The target is the bacterial ATP synthase subunit delta.

Target sequence: MISLTISRKYARAFLQIGQKEGNFEALGRELDQLQELLQENKELRSVLFSFAYPAPTRKKIAGTLTQTIGLSKTTQNFLNLLIDRERMDHFLEIVKSYRSLCDEVTNRVRATLVTPADLPPGRVKEVKKQLEARTGKEVILSLERDSSLIGGALTRIGNVIYDGSLKTQLSKVRENLYKE

Starting minibinder: MKEEVIEFLKQRPELPPEILEYIEQVDEDDPEESVILDFMYSLVQNYKKTGDPRYLNQMEEVYELFTA

Structure prediction before any mutation:
């Protein structure tokens, strides 16, 4: 079973190292790159996540991978740590936690706007500006279309979902920022 | 691996003694408490392999995180 507490502890420690090195955003991109590669390659996942191969063999494969895609020594050391401690099953949750922690440190929030029809680009910019004004944070806005939405839109910020009109959703976002 | 980290720390008077005292108390069988040991062990091995003093600095930084 993958513990969110354990995965968050790994991510916090890795973030601390990256903050002191001055490259925590670059390390985040490297983890994202690894996650994407592993999602696309079943054989690599099987080797790196499985106990069927000895740790030295798995570390050699991970080393070749990180060299091939040009990842930093810091990221390679982190992968070796996870392999040696048999924690690769936590890797995906660690990447998610690291991304969330990086967003916290940079005063940034990710939001998904789901609408029944495509919005004009000018409207999209205005929604982003209004979300940034309401949250006091930089907003990374992603767009999705769901024609099954009746009479409104849906905004997802973190794990919180706001349903209804865009005006109502922006008001609710502001209210929730002032709650603990 | 806890013992190897402890032996390393005892031989390094330049590192704060609080790190050794903390590591001695870590339950290596607890999956959450042992996270710091995983990092410390990795840093010890990387220092032994490279001689790069940045790994010693990272031991202090990781300790500070887990004790803040």
């Amino acid at each position: 079973m993958i513990s969110l507490t354990i995965s968050r502890k790994y991510a916090r420690a890795f973030l601390q190292i990256g903050q002191k090195e001055g490259n925590f955003e670059a390390l985040g991109r490297e983890l994202d790159q690894l996650q994407e590669l592993l999602q696309e390659n079943k054989e690599l996942r099987s080797v790196l996540f499985s106990f069927a191969y000895p740790a030295p063999t798995r570390k050699k494969i991970a080393g070749t991978l990180t060299q091939t895609i040009g990842l930093s020594k810091t990221t390679q050391n982190f992968l070796n740590l996870l392999i040696d401690r048999e924690r690769m099953d936590h890797f995906l949750e660690i990447v998610k936690s690291y991304r969330s922690l990086c967003d916290e440190v940079t005063n940034r929030v990710r939001a998904t706007l789901v609408t029944p029809a495509d919005l004009p680009p000018g409207r999209v910019k205005e929604v982003k500006k209004q979300l940034e004004a309401r949250t006091g944070k930089e907003v990374i806005l992603s767009l999705e279309r769901d024609s099954s939405l009746i009479g409104g839109a849906l905004t997802r910020i973190g794990n919180v979902i706001y349903d209804g009109s865009l005006k109502t959703q922006l008001s609710k976002v502001r209210e929730n920022l002032y709650k603990e | 691996m806890k013992e190897e980290v402890i032996e390393f720390l005892k031989q390094r008077p330049e590192l704060p003694p609080e790190i050794l005292e903390y590591i001695e108390q870590v339950d290596e069988d607890d999956p959450e408490e042992s996270v710091i040991l995983d990092f410390m062990y990795s840093l010890v091995q990387n220092y032994k392999k490279t001689g790069d003093p940045r790994y010693l600095n990272q031991m202090e930084e990781v300790y500070e995180l887990f004790t803040a």

Every binding outcome here comes from a prediction about the interface, and the structures too are computed rather than measured.

## Candidate 1: Ser42 and Val62

With the starting design as the template, what comes of changing serine 42 to methionine and valine 62 to tyrosine? The modelled interaction gets much weaker. Ser42, on the binder's third helix, rests against target Leu81, while Val62, on its fourth, meets target Ile17. The candidate cannot be placed reliably. Both replacements are larger, so crowding is plausible, but either could be responsible.

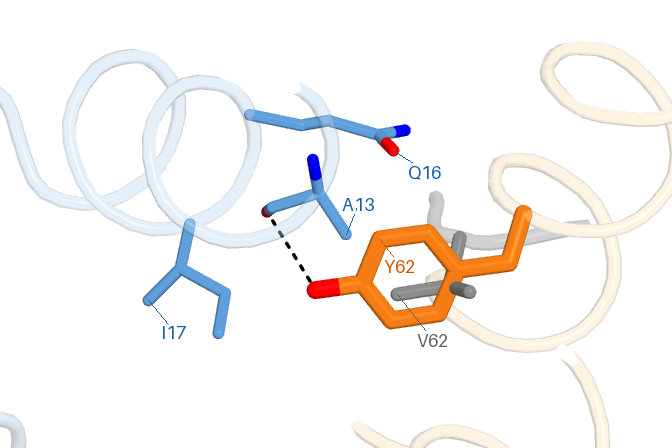
Valine 62 to tyrosine, with the old side chain in gray, the new one in orange, and target Ala13, Gln16 and Ile17 in blue. In every panel, a dashed line is a polar contact in that particular model; the text counts only contacts that most of the models share.

## Candidate 2: Phe66

How does phenylalanine 66 to leucine fare? It scores far below the template. Phe66, on the fourth helix, only grazes target Lys9 and Ala13, yet with leucine the binder's position becomes uncertain. Such light contacts do not explain so large a loss.

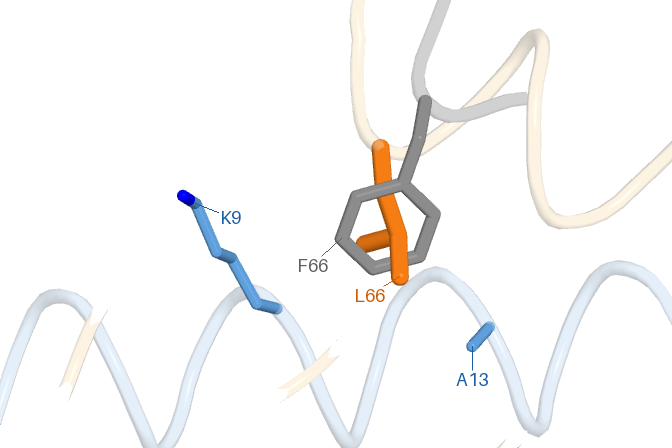
Phenylalanine 66 to leucine, beside target Lys9 and Ala13.

## Candidate 3: Glu61

What does glutamate 61 to aspartate do? It far outperforms the template in silico and takes its place. This fourth-helix residue keeps its charge and its contact with target Lys20, and gains a backbone hydrogen bond to target Gln16. The shorter side chain may let the helices settle together more comfortably.

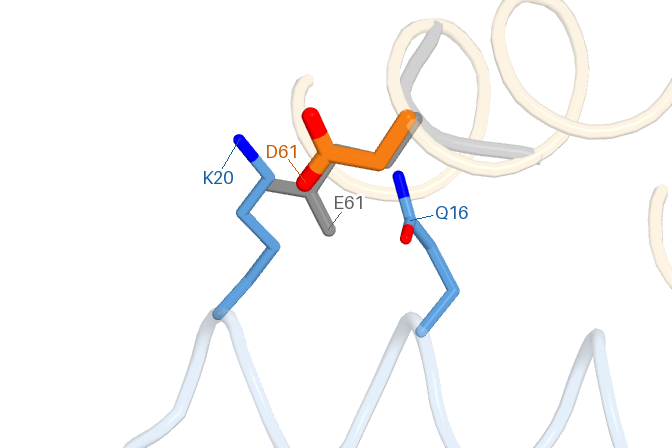
Glutamate 61 to aspartate, with target Gln16 and Lys20.

## Candidate 4: Gln58 and Leu65

What if glutamine 58 to arginine is paired with leucine 65 to alanine, both on the fourth helix? The modelled interaction gets stronger, and both edits join the template. Arg58 still lies against target Ile17 but lacks glutamine's hydrogen bond to target Glu21. Ala65 keeps target Ala13 and Gln16 while giving up Arg12.

Nearby, binder Asp61 loses its backbone hydrogen bond, and binder Glu64 gains a hydrogen bond to target Gln16 and a salt bridge with target Lys20. This comparison cannot divide the credit between the edits.

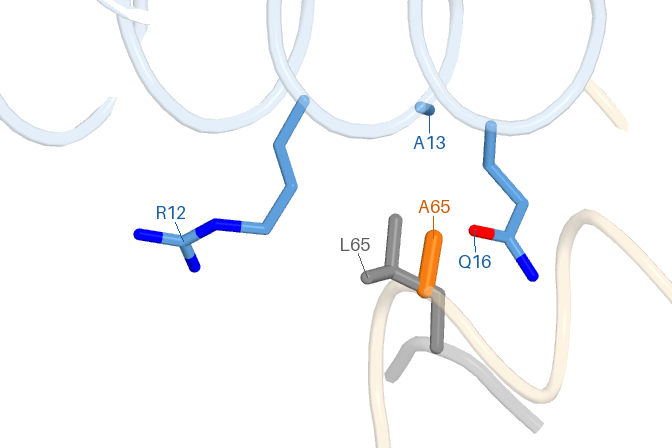
Leucine 65 to alanine, facing target Arg12, Ala13 and Gln16.

## Candidate 5: Ala65

Where does alanine 65 to valine lead? It is expected to reduce affinity sharply. Alanine sits against target Ala13 and Gln16, whereas valine yields no dependable arrangement. Valine branches right beside the backbone and favors helices less, either of which could matter here.

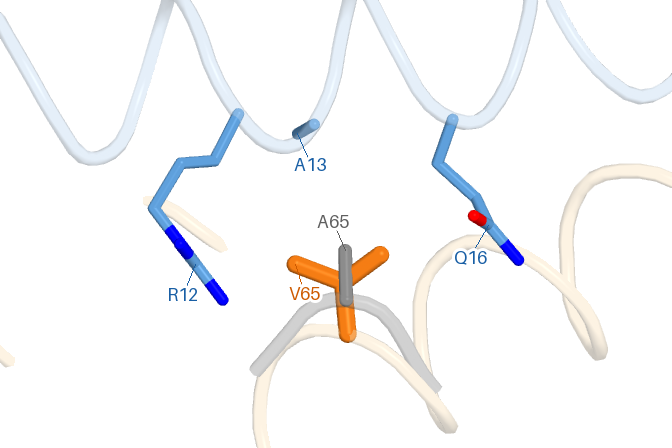
Alanine 65 to valine, near target Arg12, Ala13 and Gln16.

## Candidate 6: Phe39 and Tyr55

What about phenylalanine 39 to asparagine together with tyrosine 55 to isoleucine? The pair underperforms badly in silico. From the third helix, Phe39 reaches target Tyr10, Ala13, Ile17, Phe78 and Leu81; from the fourth, Tyr55 hydrogen-bonds to target Asn77. The new complex is too uncertain to read. Asparagine seems ill suited to that hydrophobic patch, and isoleucine has no hydroxyl for the bond, so both edits may contribute.

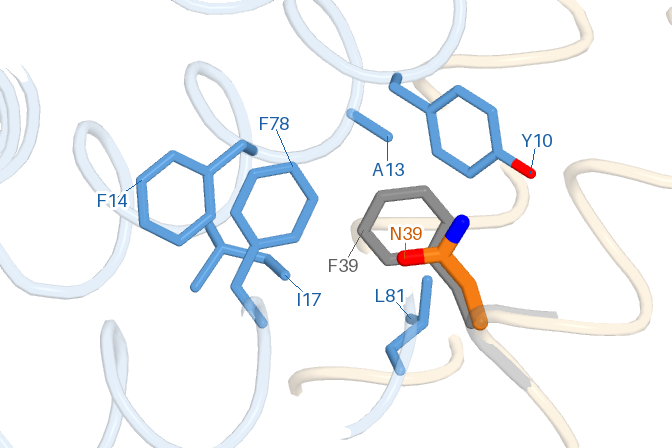
Phenylalanine 39 to asparagine, overlaid on the template's pose among target Tyr10, Ala13, Phe14, Ile17, Phe78 and Leu81.

## Candidate 7: Asn46

How does the prediction respond to asparagine 46 to glutamate? The candidate scores level with the template, which is retained. On the third helix, Glu46 turns a glancing contact with target Asn77 into a fuller one, but binder Lys49 now lies close to target Lys73. Repulsion between those positive charges may cancel the added packing.

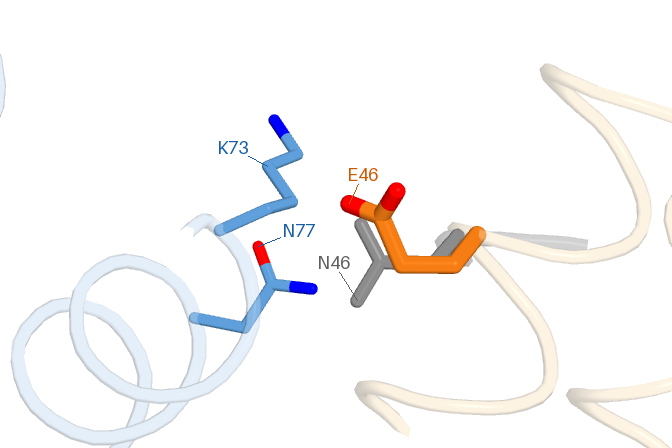
Asparagine 46 to glutamate, with target Lys73 and Asn77.

## Candidate 8: Met1

What follows from methionine 1 to tryptophan? The modelled interaction becomes far weaker. Met1, in a loop at the binder's amino terminus, leans on target Arg85. A broad, rigid ring may not fit where flexible methionine does, though there is no trustworthy placement to check this against.

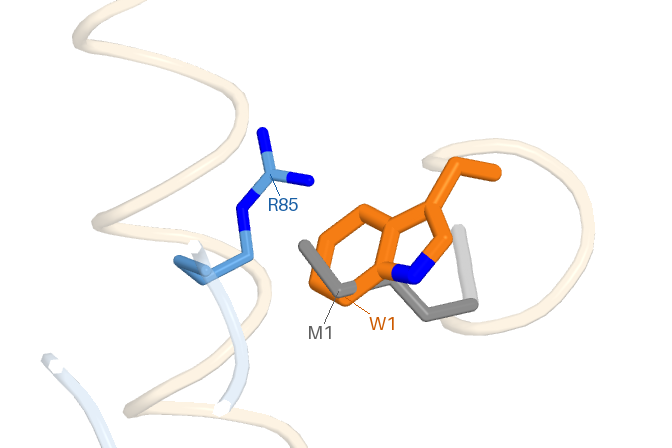
Methionine 1 to tryptophan, superimposed on the template's pose beside target Arg85.

## Candidate 9: Glu32 and Val62

How do glutamate 32 to leucine and valine 62 to phenylalanine fare together? They score far below the template. Glu32, on the third helix, hydrogen-bonds to target Ser3 and touches target Ile6 and Lys9, while binder Val62 meets target Ile17. The new contacts are unresolved. Losing a polar group or adding bulk could be the cause; as in candidate 1, a second edit obscures the effect of a ring at 62.

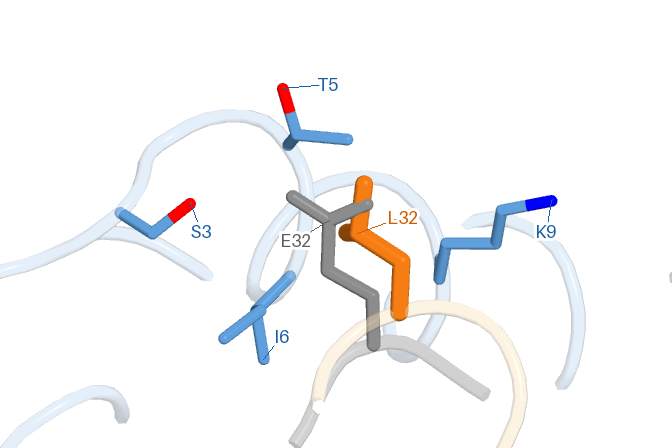
Glutamate 32 to leucine, near target Ser3, Thr5, Ile6 and Lys9.

## Candidate 10: Phe39

What does phenylalanine 39 to methionine do? A large drop in affinity is predicted. Methionine still reaches target Tyr10, Ala13, Phe78 and Leu81, but loses Ile17. Binder Pro31 also leaves target Ile6, and binder Glu64 loses its salt bridge with target Lys20. New hydrogen bonds to target Arg87, a backbone one from binder Pro31 and another from binder Ser34, do not compensate. The patch appears to need the ring's shape as well as its hydrophobicity.

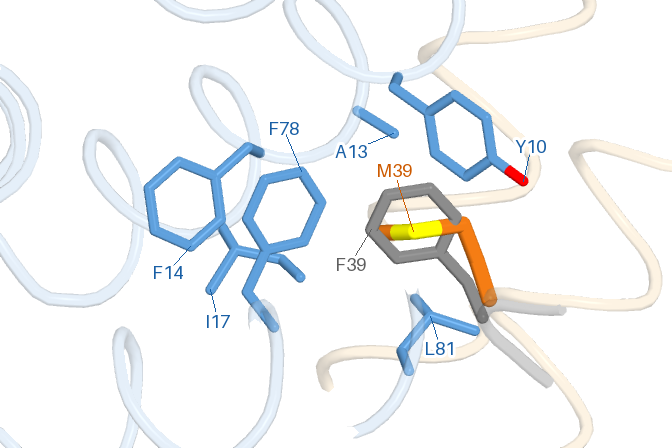
Phenylalanine 39 to methionine, among target Tyr10, Ala13, Phe14, Ile17, Phe78 and Leu81.

## Candidate 11: Pro31 and Phe39

And proline 31 to tryptophan with phenylalanine 39 to tyrosine? This candidate greatly underperforms in silico. Pro31, in a binder loop, touches target Ile6, and binder Phe39 occupies the hydrophobic patch; after the edits, no clear binding mode emerges. Tyrosine might bury an unpartnered hydroxyl, or tryptophan might disturb the loop.

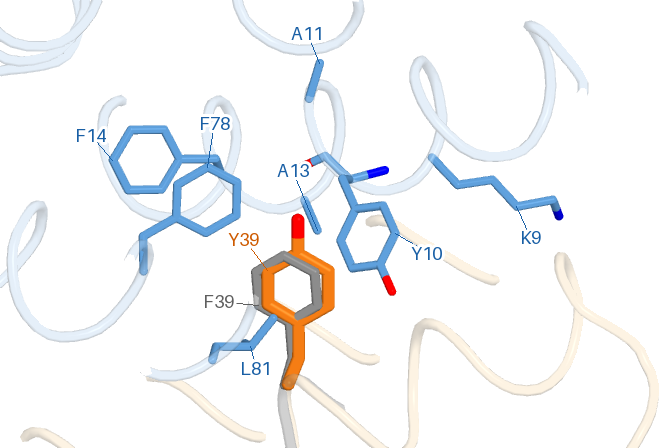
Phenylalanine 39 to tyrosine, laid over the template's pose near target residues including Tyr10, Ala13, Phe78 and Leu81.

## Candidate 12: Asp38

What is the effect of aspartate 38 to glutamine? The modelled interaction weakens steeply. Asp38, on the third helix, hydrogen-bonds to target Tyr10 and forms a salt bridge with target Arg85, nestling against both and against target Leu81. With glutamine, the binder's placement is doubtful. A neutral, longer side chain cannot keep the salt bridge, which probably contributes to the loss.

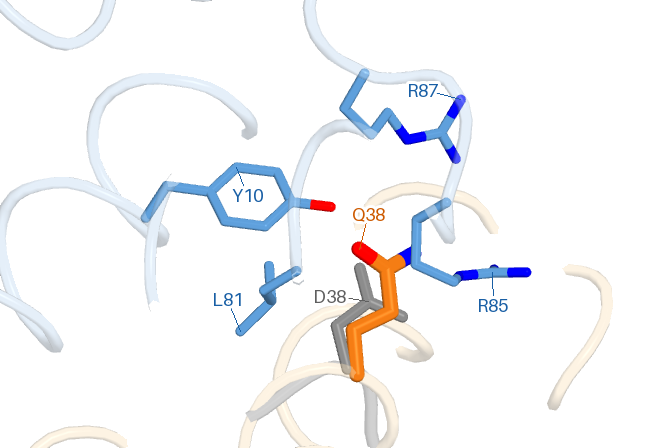
Aspartate 38 to glutamine, overlaid on the template's pose with target Tyr10, Leu81, Arg85 and Arg87.

## Candidate 13: Asp38

How does aspartate 38 to proline compare with the template? It scores far lower. Proline cannot reproduce aspartate's bonds to target Tyr10 and Arg85, and no reliable complex is predicted. It may also distort the helix, but the missing carboxylate is what both replacements at this position share.

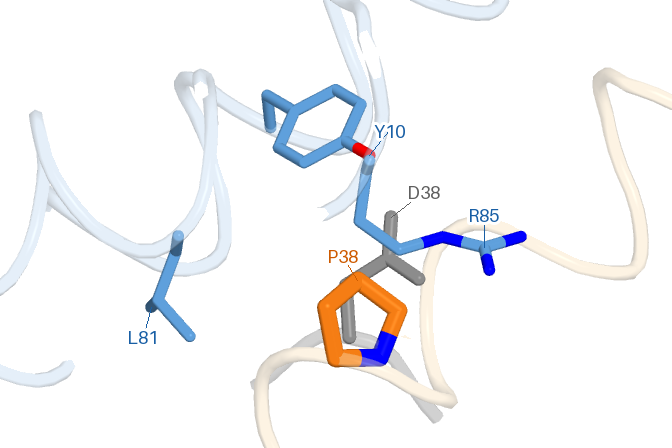
Aspartate 38 to proline, beside target Tyr10, Leu81 and Arg85.

## Candidate 14: Val35

What happens with valine 35 to alanine? The edit is expected to reduce affinity greatly. Val35, a turn along the third helix from binder Phe39, fits against target Lys9 and Tyr10. Removing its methyl groups probably leaves a gap, although the resulting model is too unsure to show one.

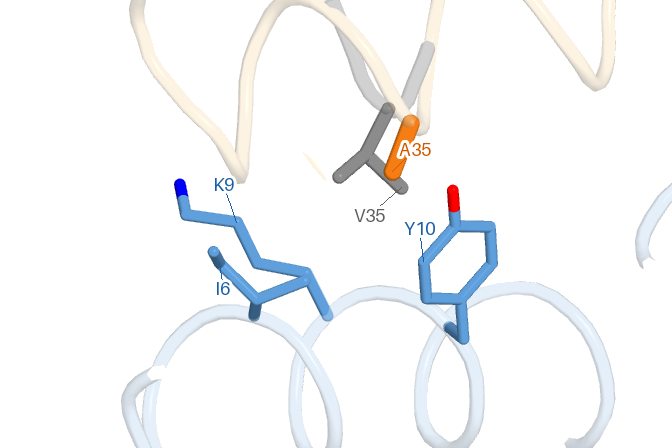
Valine 35 to alanine, superimposed on the template's pose near target Ile6, Lys9 and Tyr10.

## Candidate 15: Asp61

Where does aspartate 61 to alanine land? It scores above the template and is carried forward. Aspartate touched target Lys20, while alanine meets target Gln16 and Ile17 as well. Binder Arg54 picks up target Glu21 and binder Ala65 reaches target Arg12, though binder Phe66 leaves target Ala13. Each shortening at 61 has helped the prediction, suggesting that a close fit matters more than a negative charge, even beside a lysine.

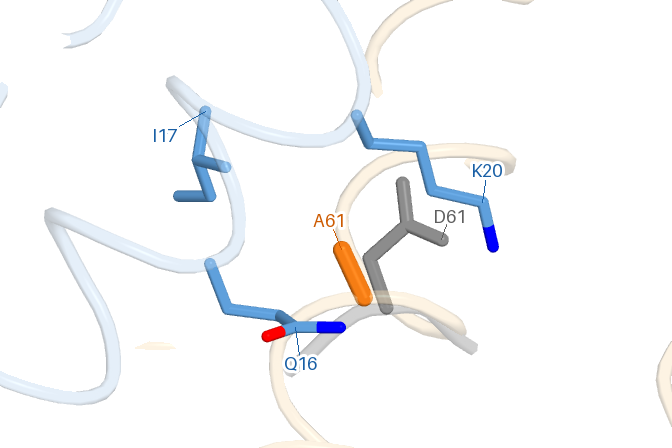
Aspartate 61 to alanine, with target Gln16, Ile17 and Lys20.

## Candidate 16: Glu32

What does glutamate 32 to methionine bring? The modelled interaction gets weaker. Both side chains lie against target Thr5, Ile6 and Lys9. Elsewhere, binder Phe66 regains target Ala13 and binder Arg54 loses target Glu21. With the same local neighbors, the cost may come from removing a negative charge near target Lys9, but the contacts alone do not settle it.

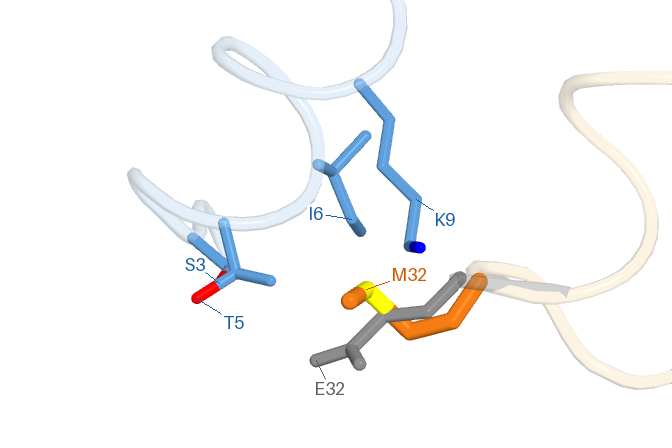
Glutamate 32 to methionine, near target Ser3, Thr5, Ile6 and Lys9.

## Candidate 17: Ala65

How does alanine 65 to leucine fare in the current template? It underperforms by a wide margin in silico. Leucine touches the same target residues, Arg12, Ala13 and Gln16, and binder Ala61 gains a backbone hydrogen bond to target Gln16. However, binder Arg54 loses target Glu21, and binder Arg58 loses both its contact with target Ile17 and a hydrogen bond to target Thr74. The extra bulk may shift the fourth helix, costing contacts several turns away.

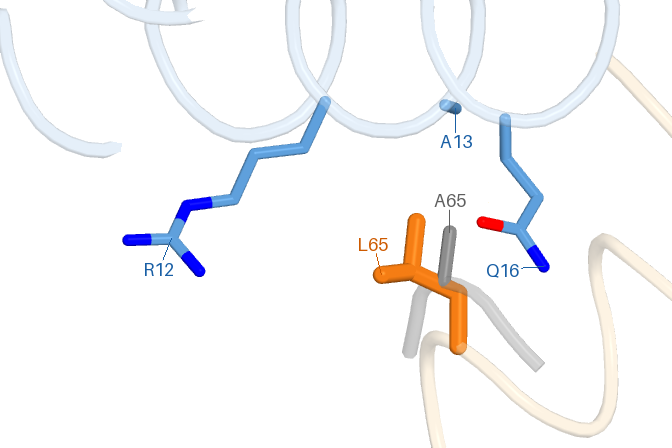
Alanine 65 to leucine, facing target Arg12, Ala13 and Gln16.

## What this target wants

The best design overall is candidate 15, which scores far above the start. It carries glutamine 58 to arginine, glutamate 61 to alanine (by way of aspartate) and leucine 65 to alanine.

Final sequence: MKEEVIEFLKQRPELPPEILEYIEQVDEDDPEESVILDFMYSLVQNYKKTGDPRYLNRMEAVYEAFTA

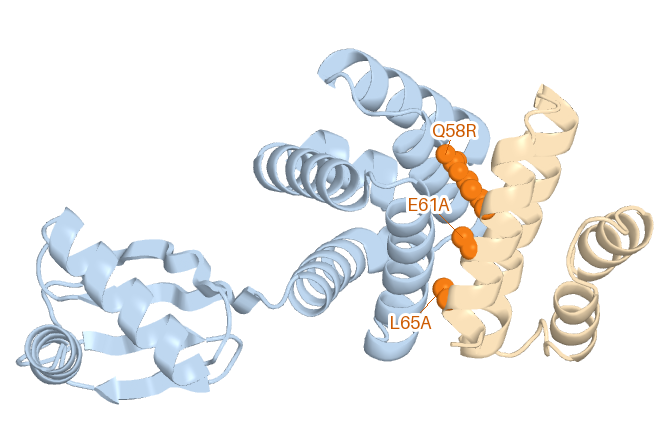
The whole final complex, with the target in pale blue, the binder in pale orange and the side chains that differ from the start as orange spheres.

On the binder's third helix, the predictions favor phenylalanine at 39 against target Tyr10, Ala13, Phe78 and Leu81, and aspartate at 38 to engage target Tyr10 and Arg85. They also prefer valine to alanine at 35, and glutamate to methionine at 32.

On the fourth helix, they favor small side chains at 61 and 65, where alanines sit against the target helix running through Arg12 to Lys20. Charged residues flank them in the final model: binder Arg58 forms a salt bridge with target Glu21, and binder Glu64 with target Lys20, though neither was tested alone. Binder Met1 and Phe66 also look worth keeping, despite their modest contacts.

The predictions argue against replacing the ring at 39, removing the acid at 38 or 32, and enlarging 65. Extra bulk at 31, 42 or 62 is suspect too, but that evidence comes only from paired edits.